Target, a putative Fis-like DNA-binding protein from Gammaproteobacteria: MTLDASHHQGILDHYVAHEAGREPLRDCVREAVEHYFAQMSDHDISGLYQMVISETEQPLLETVMLQTRGNQSKAAQILGISRSTLRKKLAQYDLD

Starting binder, a nanobody: EVQLVESGGGLVQAGGSLRLSCVASGITLNNKFVAWYRQPPGNERDWVATIAGYSTKEADSVKGRFTVSRDNAKNTLYLQMNSLEPEDTATYYCWDKKREIWGQGTLVTVSS

Computed backbone of the complex, before any changes:
Amino acid sequence: MTLDASHHQGILDHYVAHEAGREPLRDCVREAVEHYFAQMSDHDISGLYQMVISETEQPLLETVMLQTRGNQSKAAQILGISRSTLRKKLAQYDLD
Amino acid sequence: EVQLVESGGGLVQAGGSLRLSCVASGITLNNKFVAWYRQPPGNERDWVATIAGYSTKEADSVKGRFTVSRDNAKNTLYLQMNSLEPEDTATYYCWDKKREIWGQGTLVTVSS
């Protein structure tokens, strides 16, 4: 499935143009979580929320910070969050 | 005290390769936003490449020729420079965003 055919769709419905068959973000997340449950043993299953959020959030923050060449004010504007929120998230991921 | 020390510069012929190193002390580079800049003779510092977490970005002028990477075990940032051109002649600096600290620089001279 090729992505980026429609500019009316939200960014979550897009996929990377360089790889045919890429899926919308929501499908990628669903599949990853389904695989997690399918591969799960009787080990501790707590922490799924944080795991999924961090695996998505960290590359988002990395990419926007690179795009803005470290400008936190512009990065926060692009992300739609406050500068103070961005700083806390960056510290959480040791990206500060 | 935090220090960044660049090395690996030198004289190289056009078309050649060099790998620059930036060793950090007093701070860990793991996941950090750390960049390479360069200052050509008589000019201002220009951004070259940045690494943040697992992601990198290079300036258009060096994309495909320069690669930034990090070795956490050695607390070292690298810049692999291939297909060097005379316009790549500059003093190269590493920069740590959090503390806004620069290294002392390492000179790269690319001869025609």
């Amino acid at each position: 499935m090729t992505l980026d055919a429609s500019h009316h769709q939200g960014i979550l419905d897009h996929y990377v143009a360089h790889e045919a068959g890429r899926e919308p973000l929501r499908d990628c997340v669903r599949e990853a979580v389904e695989h997690y449950f399918a591969q799960m043993s009787d080990h501790d299953i707590s922490g799924l929320y944080q795991m999924v959020i961090s695996e998505t959030e960290q590359p988002l923050l990395e990419t926007v910070m690179l795009q803005t060449r470290g400008n936190q004010s512009k990065a926060a504007q692009i992300l739609g969050i406050s500068r103070s929120t961005l700083r806390k998230k960056l510290a959480q991921y040791d990206l500060d | 005290e935090v220090q960044l020390v660049e090395s690996g510069g030198g004289l190289v012929q056009a078309g050649g390769s060099l790998r620059l190193s930036c060793v950090a002390s007093g701070i860990t580079l793991n996941n950090k936003f750390v960049a390479w800049y360069r200052q050509p003779p008589g000019n201002e510092r220009d951004w070259v490449a940045t690494i943040a977490g697992y992601s990198t970005k290079e300036a258009d002028s060096v994309k495909g020729r320069f690669t930034v990477s990090r070795d956490n075990a050695k607390n070292t940032l690298y810049l692999q420079m291939n297909s060097l051109e005379p316009e790549d002649t500059a003093t190269y600096y590493c920069w740590d965003k959090k503390r806004e600290i620069w290294g002392q620089g390492t000179l790269v001279t690319v001869s025609s």

The target site combines helical residues Glu62, Met65, Leu66, Gln67 and Tyr93 with loop residues Arg69, Gly70, Asp94, Leu95 and Asp96. Numbering runs sequentially along each chain, without an antibody scheme. All structures and effects on binding here come from computation rather than experiment. Each mutant is compared with the parent sequence, the best design so far.

## Mutant 1

Q: How does F33G/T50V/A52Y, spanning the binder's CDR1 and CDR2 loops, fare?

A: It comes out far behind in the prediction. The parent's Phe33 lies against target Met65, Leu66, Arg69 and Gly70, while Thr50 and Ala52 meet target Leu66. Losing the ring may be costly, but the mutant has no reliable pose to confirm this.

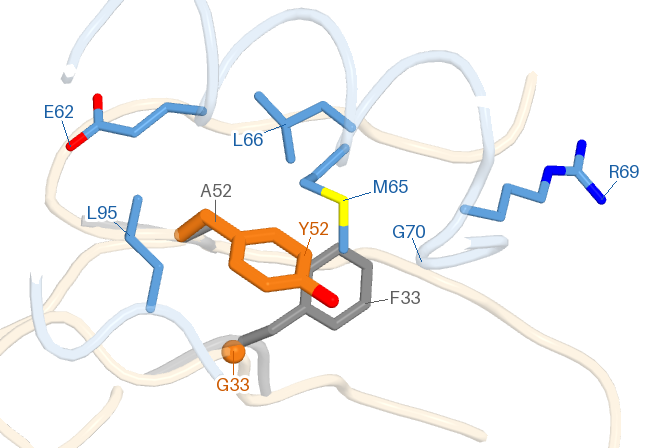
A52Y and F33G near target Met65, Leu66 and Arg69, with old side chains gray, new ones orange and target residues blue. Each close-up shows one of several predicted models, with close polar atoms joined by dashes; the discussion ignores those that don't recur across predictions.

## Mutant 2

Q: What does K32Y do in CDR1?

A: The mutant comes out behind in the prediction. Binder Lys32 forms salt bridges with target Asp94 and Asp96. The new pose is uncertain, but a neutral tyrosine presumably forfeits that attraction.

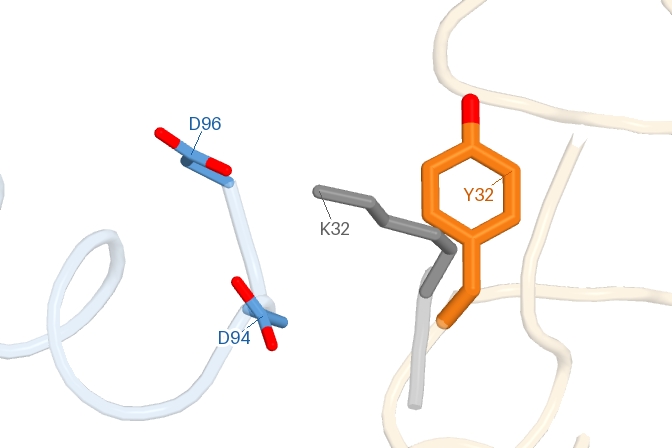
K32Y beside target Asp94 and Asp96.

## Mutant 3

Q: What follows from N31I/K98N, in CDR1 and CDR3?

A: The prediction puts it far behind. In the parent, Asn31 touches target Asp94 and Lys98 pairs with target Asp96. Adding a hydrophobic group and removing a positive charge may both suit this acidic patch poorly, though no dependable pose emerges.

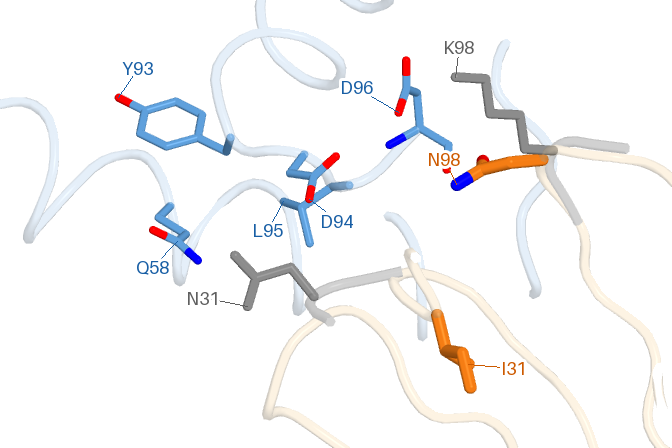
K98N and N31I overlaid on the parent's pose, near target Asp94 and Asp96.

## Mutant 4

Q: Where does K32P/Y54F/S55K land?

A: Far behind in the prediction, with its placement unresolved. Proline cannot keep the salt bridges of binder Lys32, and S55K removes a CDR2 side chain that hydrogen-bonds to target Glu62. Either loss could matter.

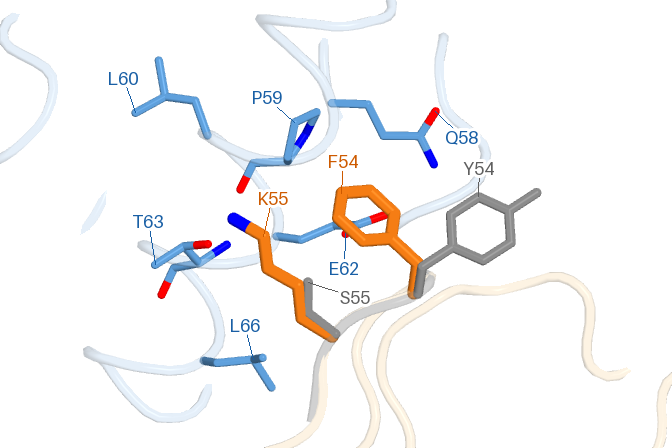
Y54F and S55K overlaid on the parent's pose, near target Glu62 and Thr63.

## Mutant 5

Q: How does F33Y/K57E compare with the parent sequence?

A: It comes out ahead in the prediction, and both replacements carry forward. Binder Tyr33 gives up packing with target Leu66 and Arg69 but keeps Met65 and Gly70, and its hydroxyl bonds to the Gly70 backbone. Binder Glu57 meets target Leu66 as lysine did, and Lys32 gains a backbone hydrogen bond with target Asp94. The new bonds may explain the gain, but neither replacement is tested alone.

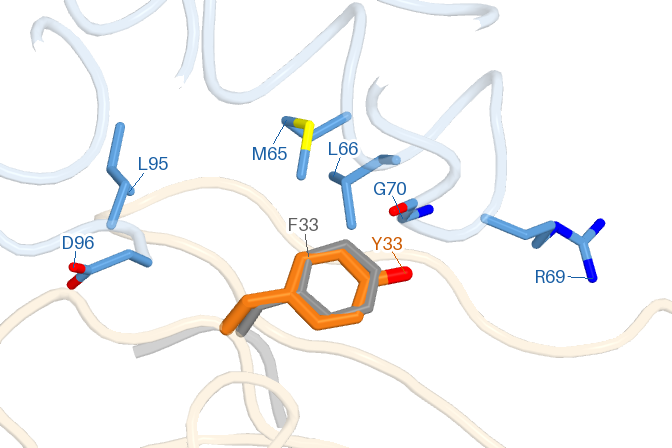
F33Y among target Met65, Leu66, Arg69 and Gly70.

## Mutant 6

Q: What is the effect of Y33L/A52G/E57Y?

A: This mutant falls far behind in the prediction and cannot be placed with confidence. Leucine lacks the ring and hydroxyl that binder Tyr33 presents to target Gly70, a plausible cost, although the CDR2 replacements near target Leu66 may contribute.

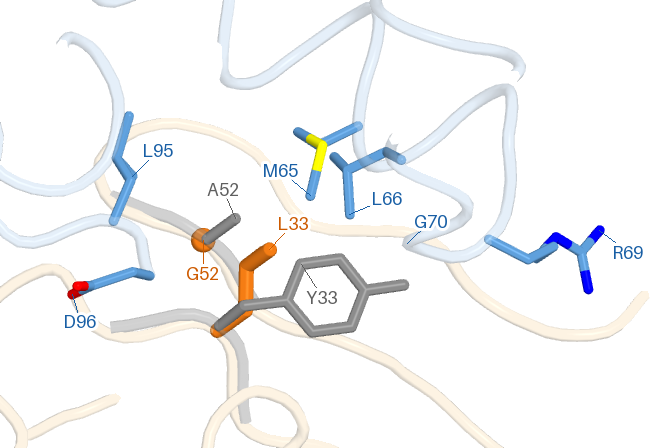
Y33L and A52G overlaid on the parent's pose, near target Leu66 and Gly70.

## Mutant 7

Q: What happens with A52I in CDR2?

A: It comes out ahead in the prediction and joins the parent sequence. Binder Ala52 only grazes the target, whereas Ile52 nestles against target Glu62, Met65, Leu66 and Leu95. The larger nonpolar side chain probably fills spare room on this mostly hydrophobic surface. Several CDR1 hydrogen bonds also rearrange.

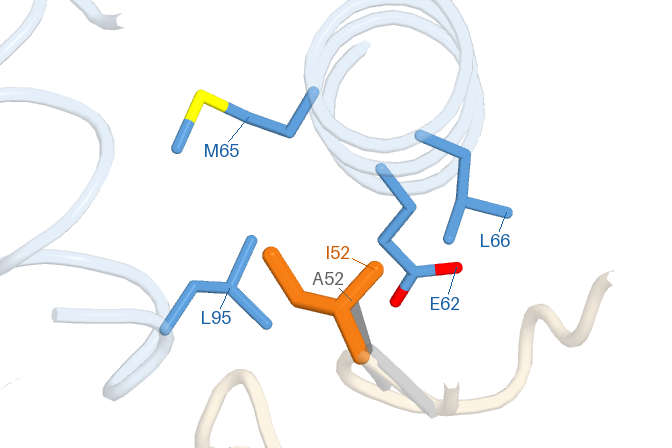
A52I with target Glu62, Met65, Leu66 and Leu95.

## Mutant 8

Q: How does Y33G/G53I turn out?

A: In the prediction it is far behind, without a trustworthy pose. Y33G strips away the ring resting on target Arg69 and Gly70. G53I adds bulk near target Glu62 and Leu95, where the loop may need glycine's small size or flexibility.

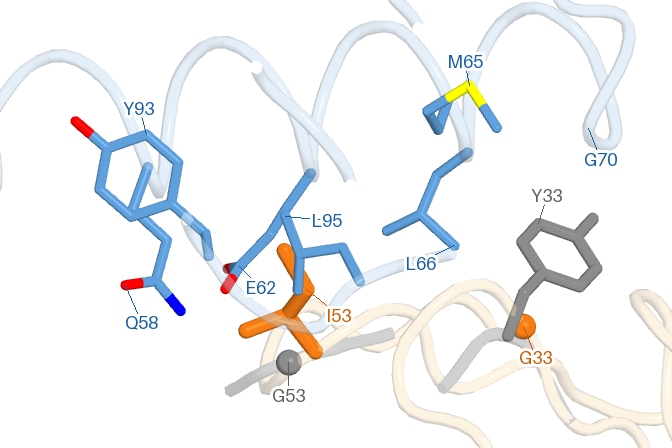
Y33G and G53I overlaid on the parent's pose, near target Glu62, Gly70 and Leu95.

## Mutant 9

Q: What does G53D do by itself?

A: It leaves the design far behind in the prediction. Binder Gly53 just brushes target Glu62 and Leu95. Aspartate might repel the glutamate, crowd the leucine or strain the loop; the pose is too uncertain to distinguish these.

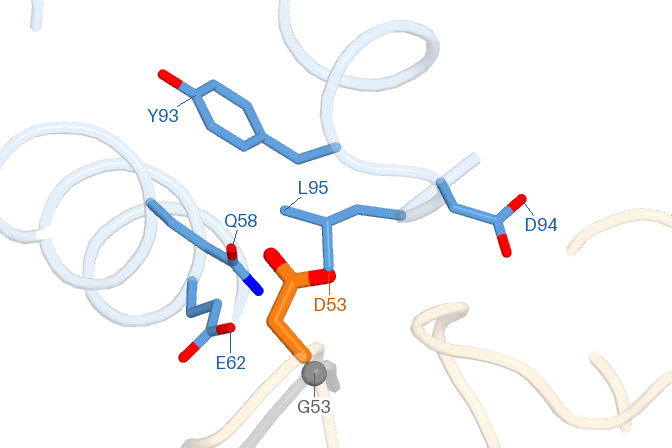
G53D overlaid on the parent's pose, near target Glu62 and Leu95.

## Mutant 10

Q: Where does Y33Q/T50L stand?

A: The pair comes out far behind in the prediction. Binder Gln33 trades packing on target Arg69 and Gly70 for a hydrogen bond to the target's Leu95 backbone. Leu50 reaches target Arg69 as well as Leu66, but Lys32 loses some contact with target Asp96. The new contacts apparently fail to compensate.

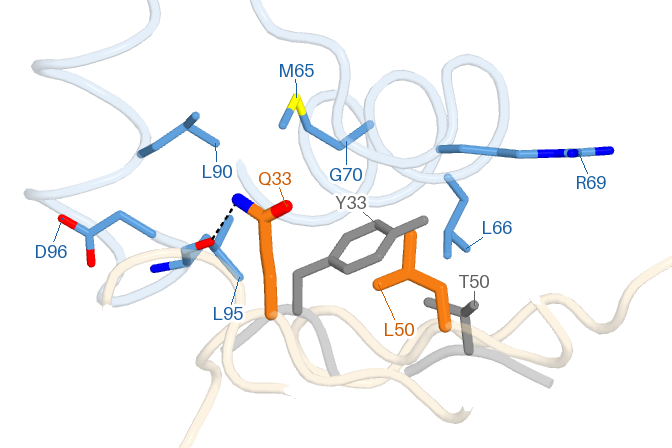
Y33Q and T50L near target Leu66, Arg69, Gly70 and Leu95.

## Mutant 11

Q: What comes of Y54R in CDR2?

A: It is about level in the prediction, so the parent sequence stays. Both residues hydrogen-bond to target Glu62 through their own backbone, which may be why the side chain makes little difference.

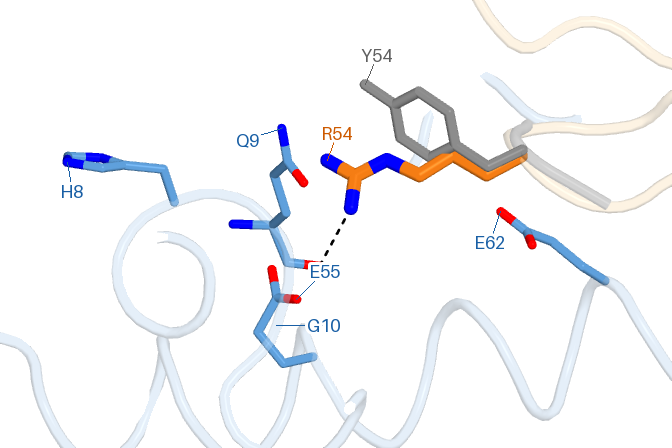
Y54R near target Glu55 and Glu62, with the parent overlaid on the mutant's pose.

## Mutant 12

Q: How does Y33T/I52L fare?

A: It comes out behind in the prediction. Binder Leu52 touches the same target residues as isoleucine, but Thr33 makes no lasting contact, and binder Lys97 slips off target Gly70. The missing ring is the likelier cause, though it is not isolated.

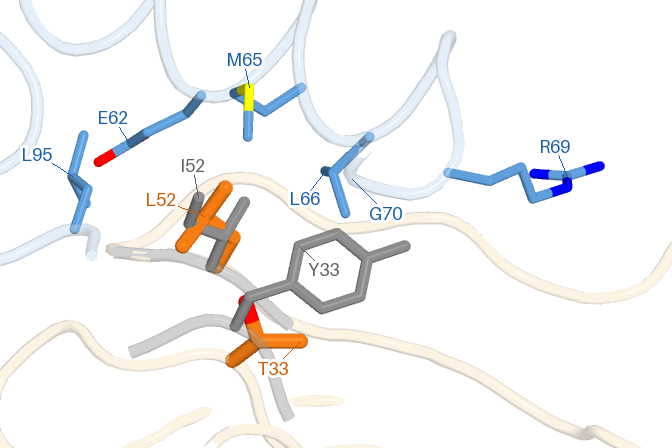
I52L and Y33T near target Met65, Leu66, Arg69 and Gly70.

## Mutant 13

Q: What does G53Y/S55N do within CDR2?

A: The prediction places it far behind. Binder Tyr53 gains packing against target Glu62 and Leu95, while Asn55 keeps a side-chain hydrogen bond to Glu62 but loses serine's backbone bond and packing. CDR1 also sheds contacts with target Asp94 and Asp96, suggesting that the added bulk disturbs the wider fit.

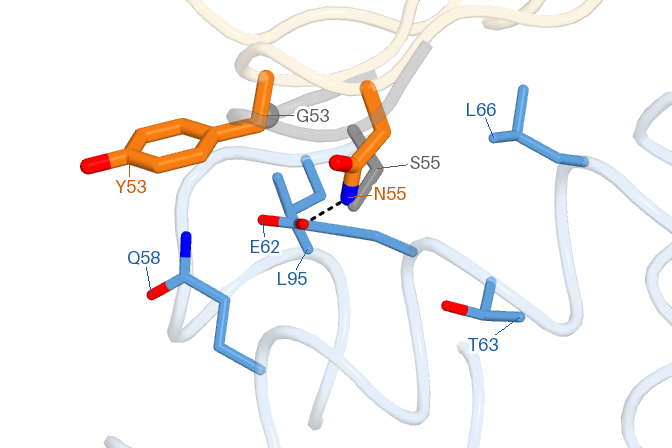
S55N and G53Y near target Glu62 and Leu95.

## Mutant 14

Q: What is the result of Y33R/I52V?

A: It comes out far behind in the prediction. Binder Arg33 keeps contact with target Arg69, a like charge, but loses Gly70. The shorter Val52 no longer reaches target Met65 or Leu95, probably leaving the hydrophobic patch underfilled.

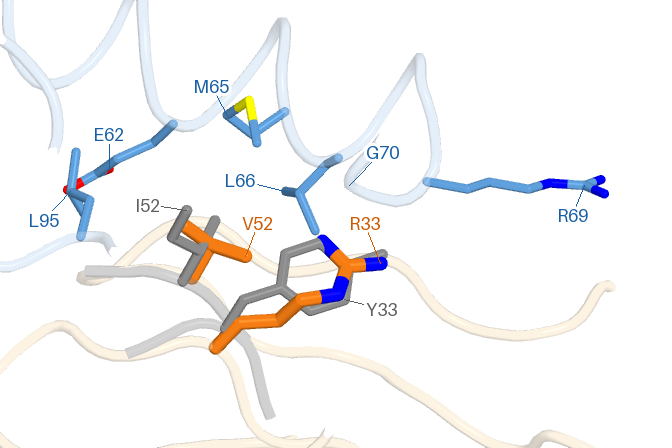
I52V and Y33R near target Met65, Arg69 and Leu95.

## Mutant 15

Q: How does K32D/Y54F/S55G compare?

A: This combination ends far behind in the prediction. Binder Asp32 puts a negative charge beside target Asp94 and Asp96, likely turning lysine's attraction into repulsion. Phe54 and Gly55 retain their backbone bonds to target Glu62, but serine's side-chain bond disappears.

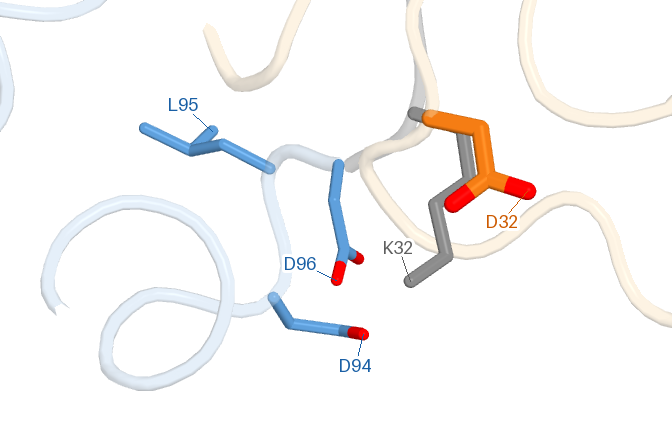
K32D beside target Asp94, Leu95 and Asp96.

## Mutant 16

Q: What about Y33R alone?

A: It comes out behind in the prediction. Arginine only skims target Arg69 and Gly70, where tyrosine sat closely, and binder framework residue Trp47 loses its Arg69 contact. The setback is smaller than with Y33R/I52V, suggesting that valine carries its own cost.

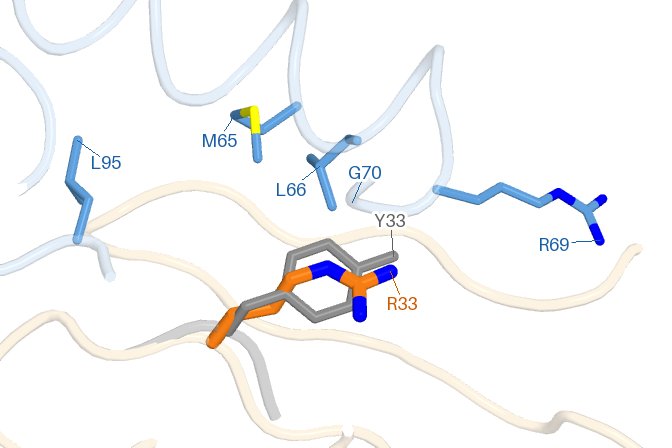
Y33R near target Arg69, Gly70 and Leu95.

## Mutant 17

Q: Where does N31W/Y54W/S55R land?

A: Far behind in the prediction, with no reliable binding geometry. The parent's Asn31 meets target Asp94, and Tyr54 and Ser55 bond to target Glu62. Larger side chains may crowd these contacts, but their effects cannot be separated.

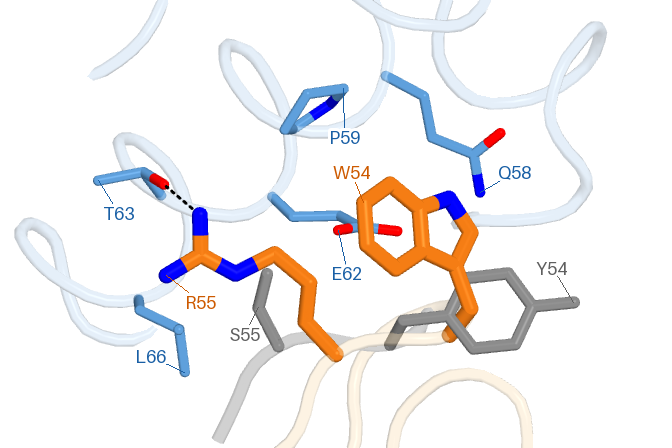
S55R and Y54W near target Gln58, Glu62 and Thr63.

## Mutant 18

Q: How does N31K/T50S/Y54R turn out?

A: It comes out ahead in the prediction, and all three replacements are kept. Binder Lys31 touches target Asp94 as asparagine did, and Arg54 preserves the backbone bond to target Glu62. The smaller Ser50 largely withdraws from target Leu66, which Tyr33 now contacts. Since Y54R alone is level, charge attraction at binder position 31 or repacking around position 50 may be responsible, though no new salt bridge appears.

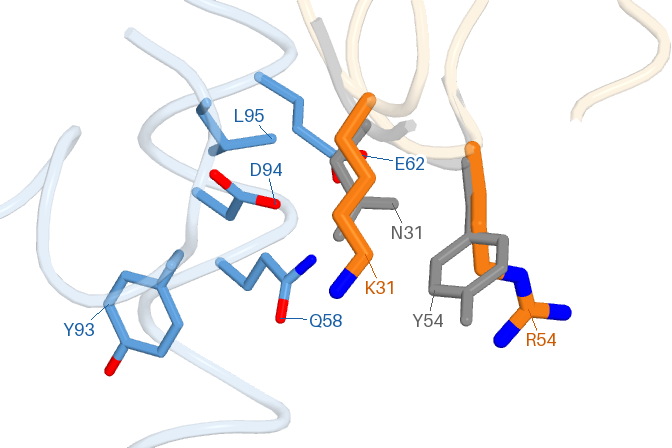
N31K and Y54R near target Glu62 and Asp94.

## What the target wants

The best design overall: EVQLVESGGGLVQAGGSLRLSCVASGITLNKKYVAWYRQPPGNERDWVASIIGRSTEEADSVKGRFTVSRDNAKNTLYLQMNSLEPEDTATYYCWDKKREIWGQGTLVTVSS

It carries N31K/F33Y/T50S/A52I/Y54R/K57E and comes out far ahead of the start in the prediction, with moderate confidence in the modelled interface.

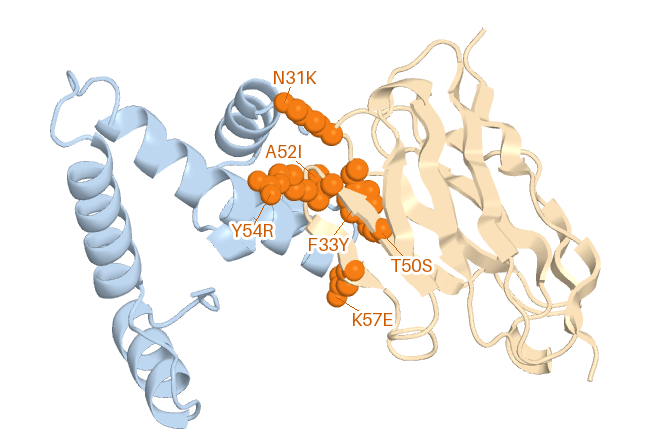
The final complex, with the target pale blue, the binder pale orange and side chains that differ from the start as orange spheres.

The predictions favor a binder with lysine at 32 to pair with target Asp94 and Asp96, tyrosine at 33 to cover target Leu66, Arg69 and Gly70, and a hydrophobic side chain of isoleucine's size at 52 to reach target Met65 and Leu95. They also favor keeping binder Gly53 and Ser55 beside target Glu62, although serine is only ever replaced alongside other residues. Binder position 54 bonds through its backbone and accepts tyrosine or arginine, while Lys31, Ser50 and Glu57 are supported only in combination.

The predictions disfavor removing or reversing the binder's charge at 32, losing the ring at 33, shortening the side chain at 52, and adding bulk or negative charge at 53.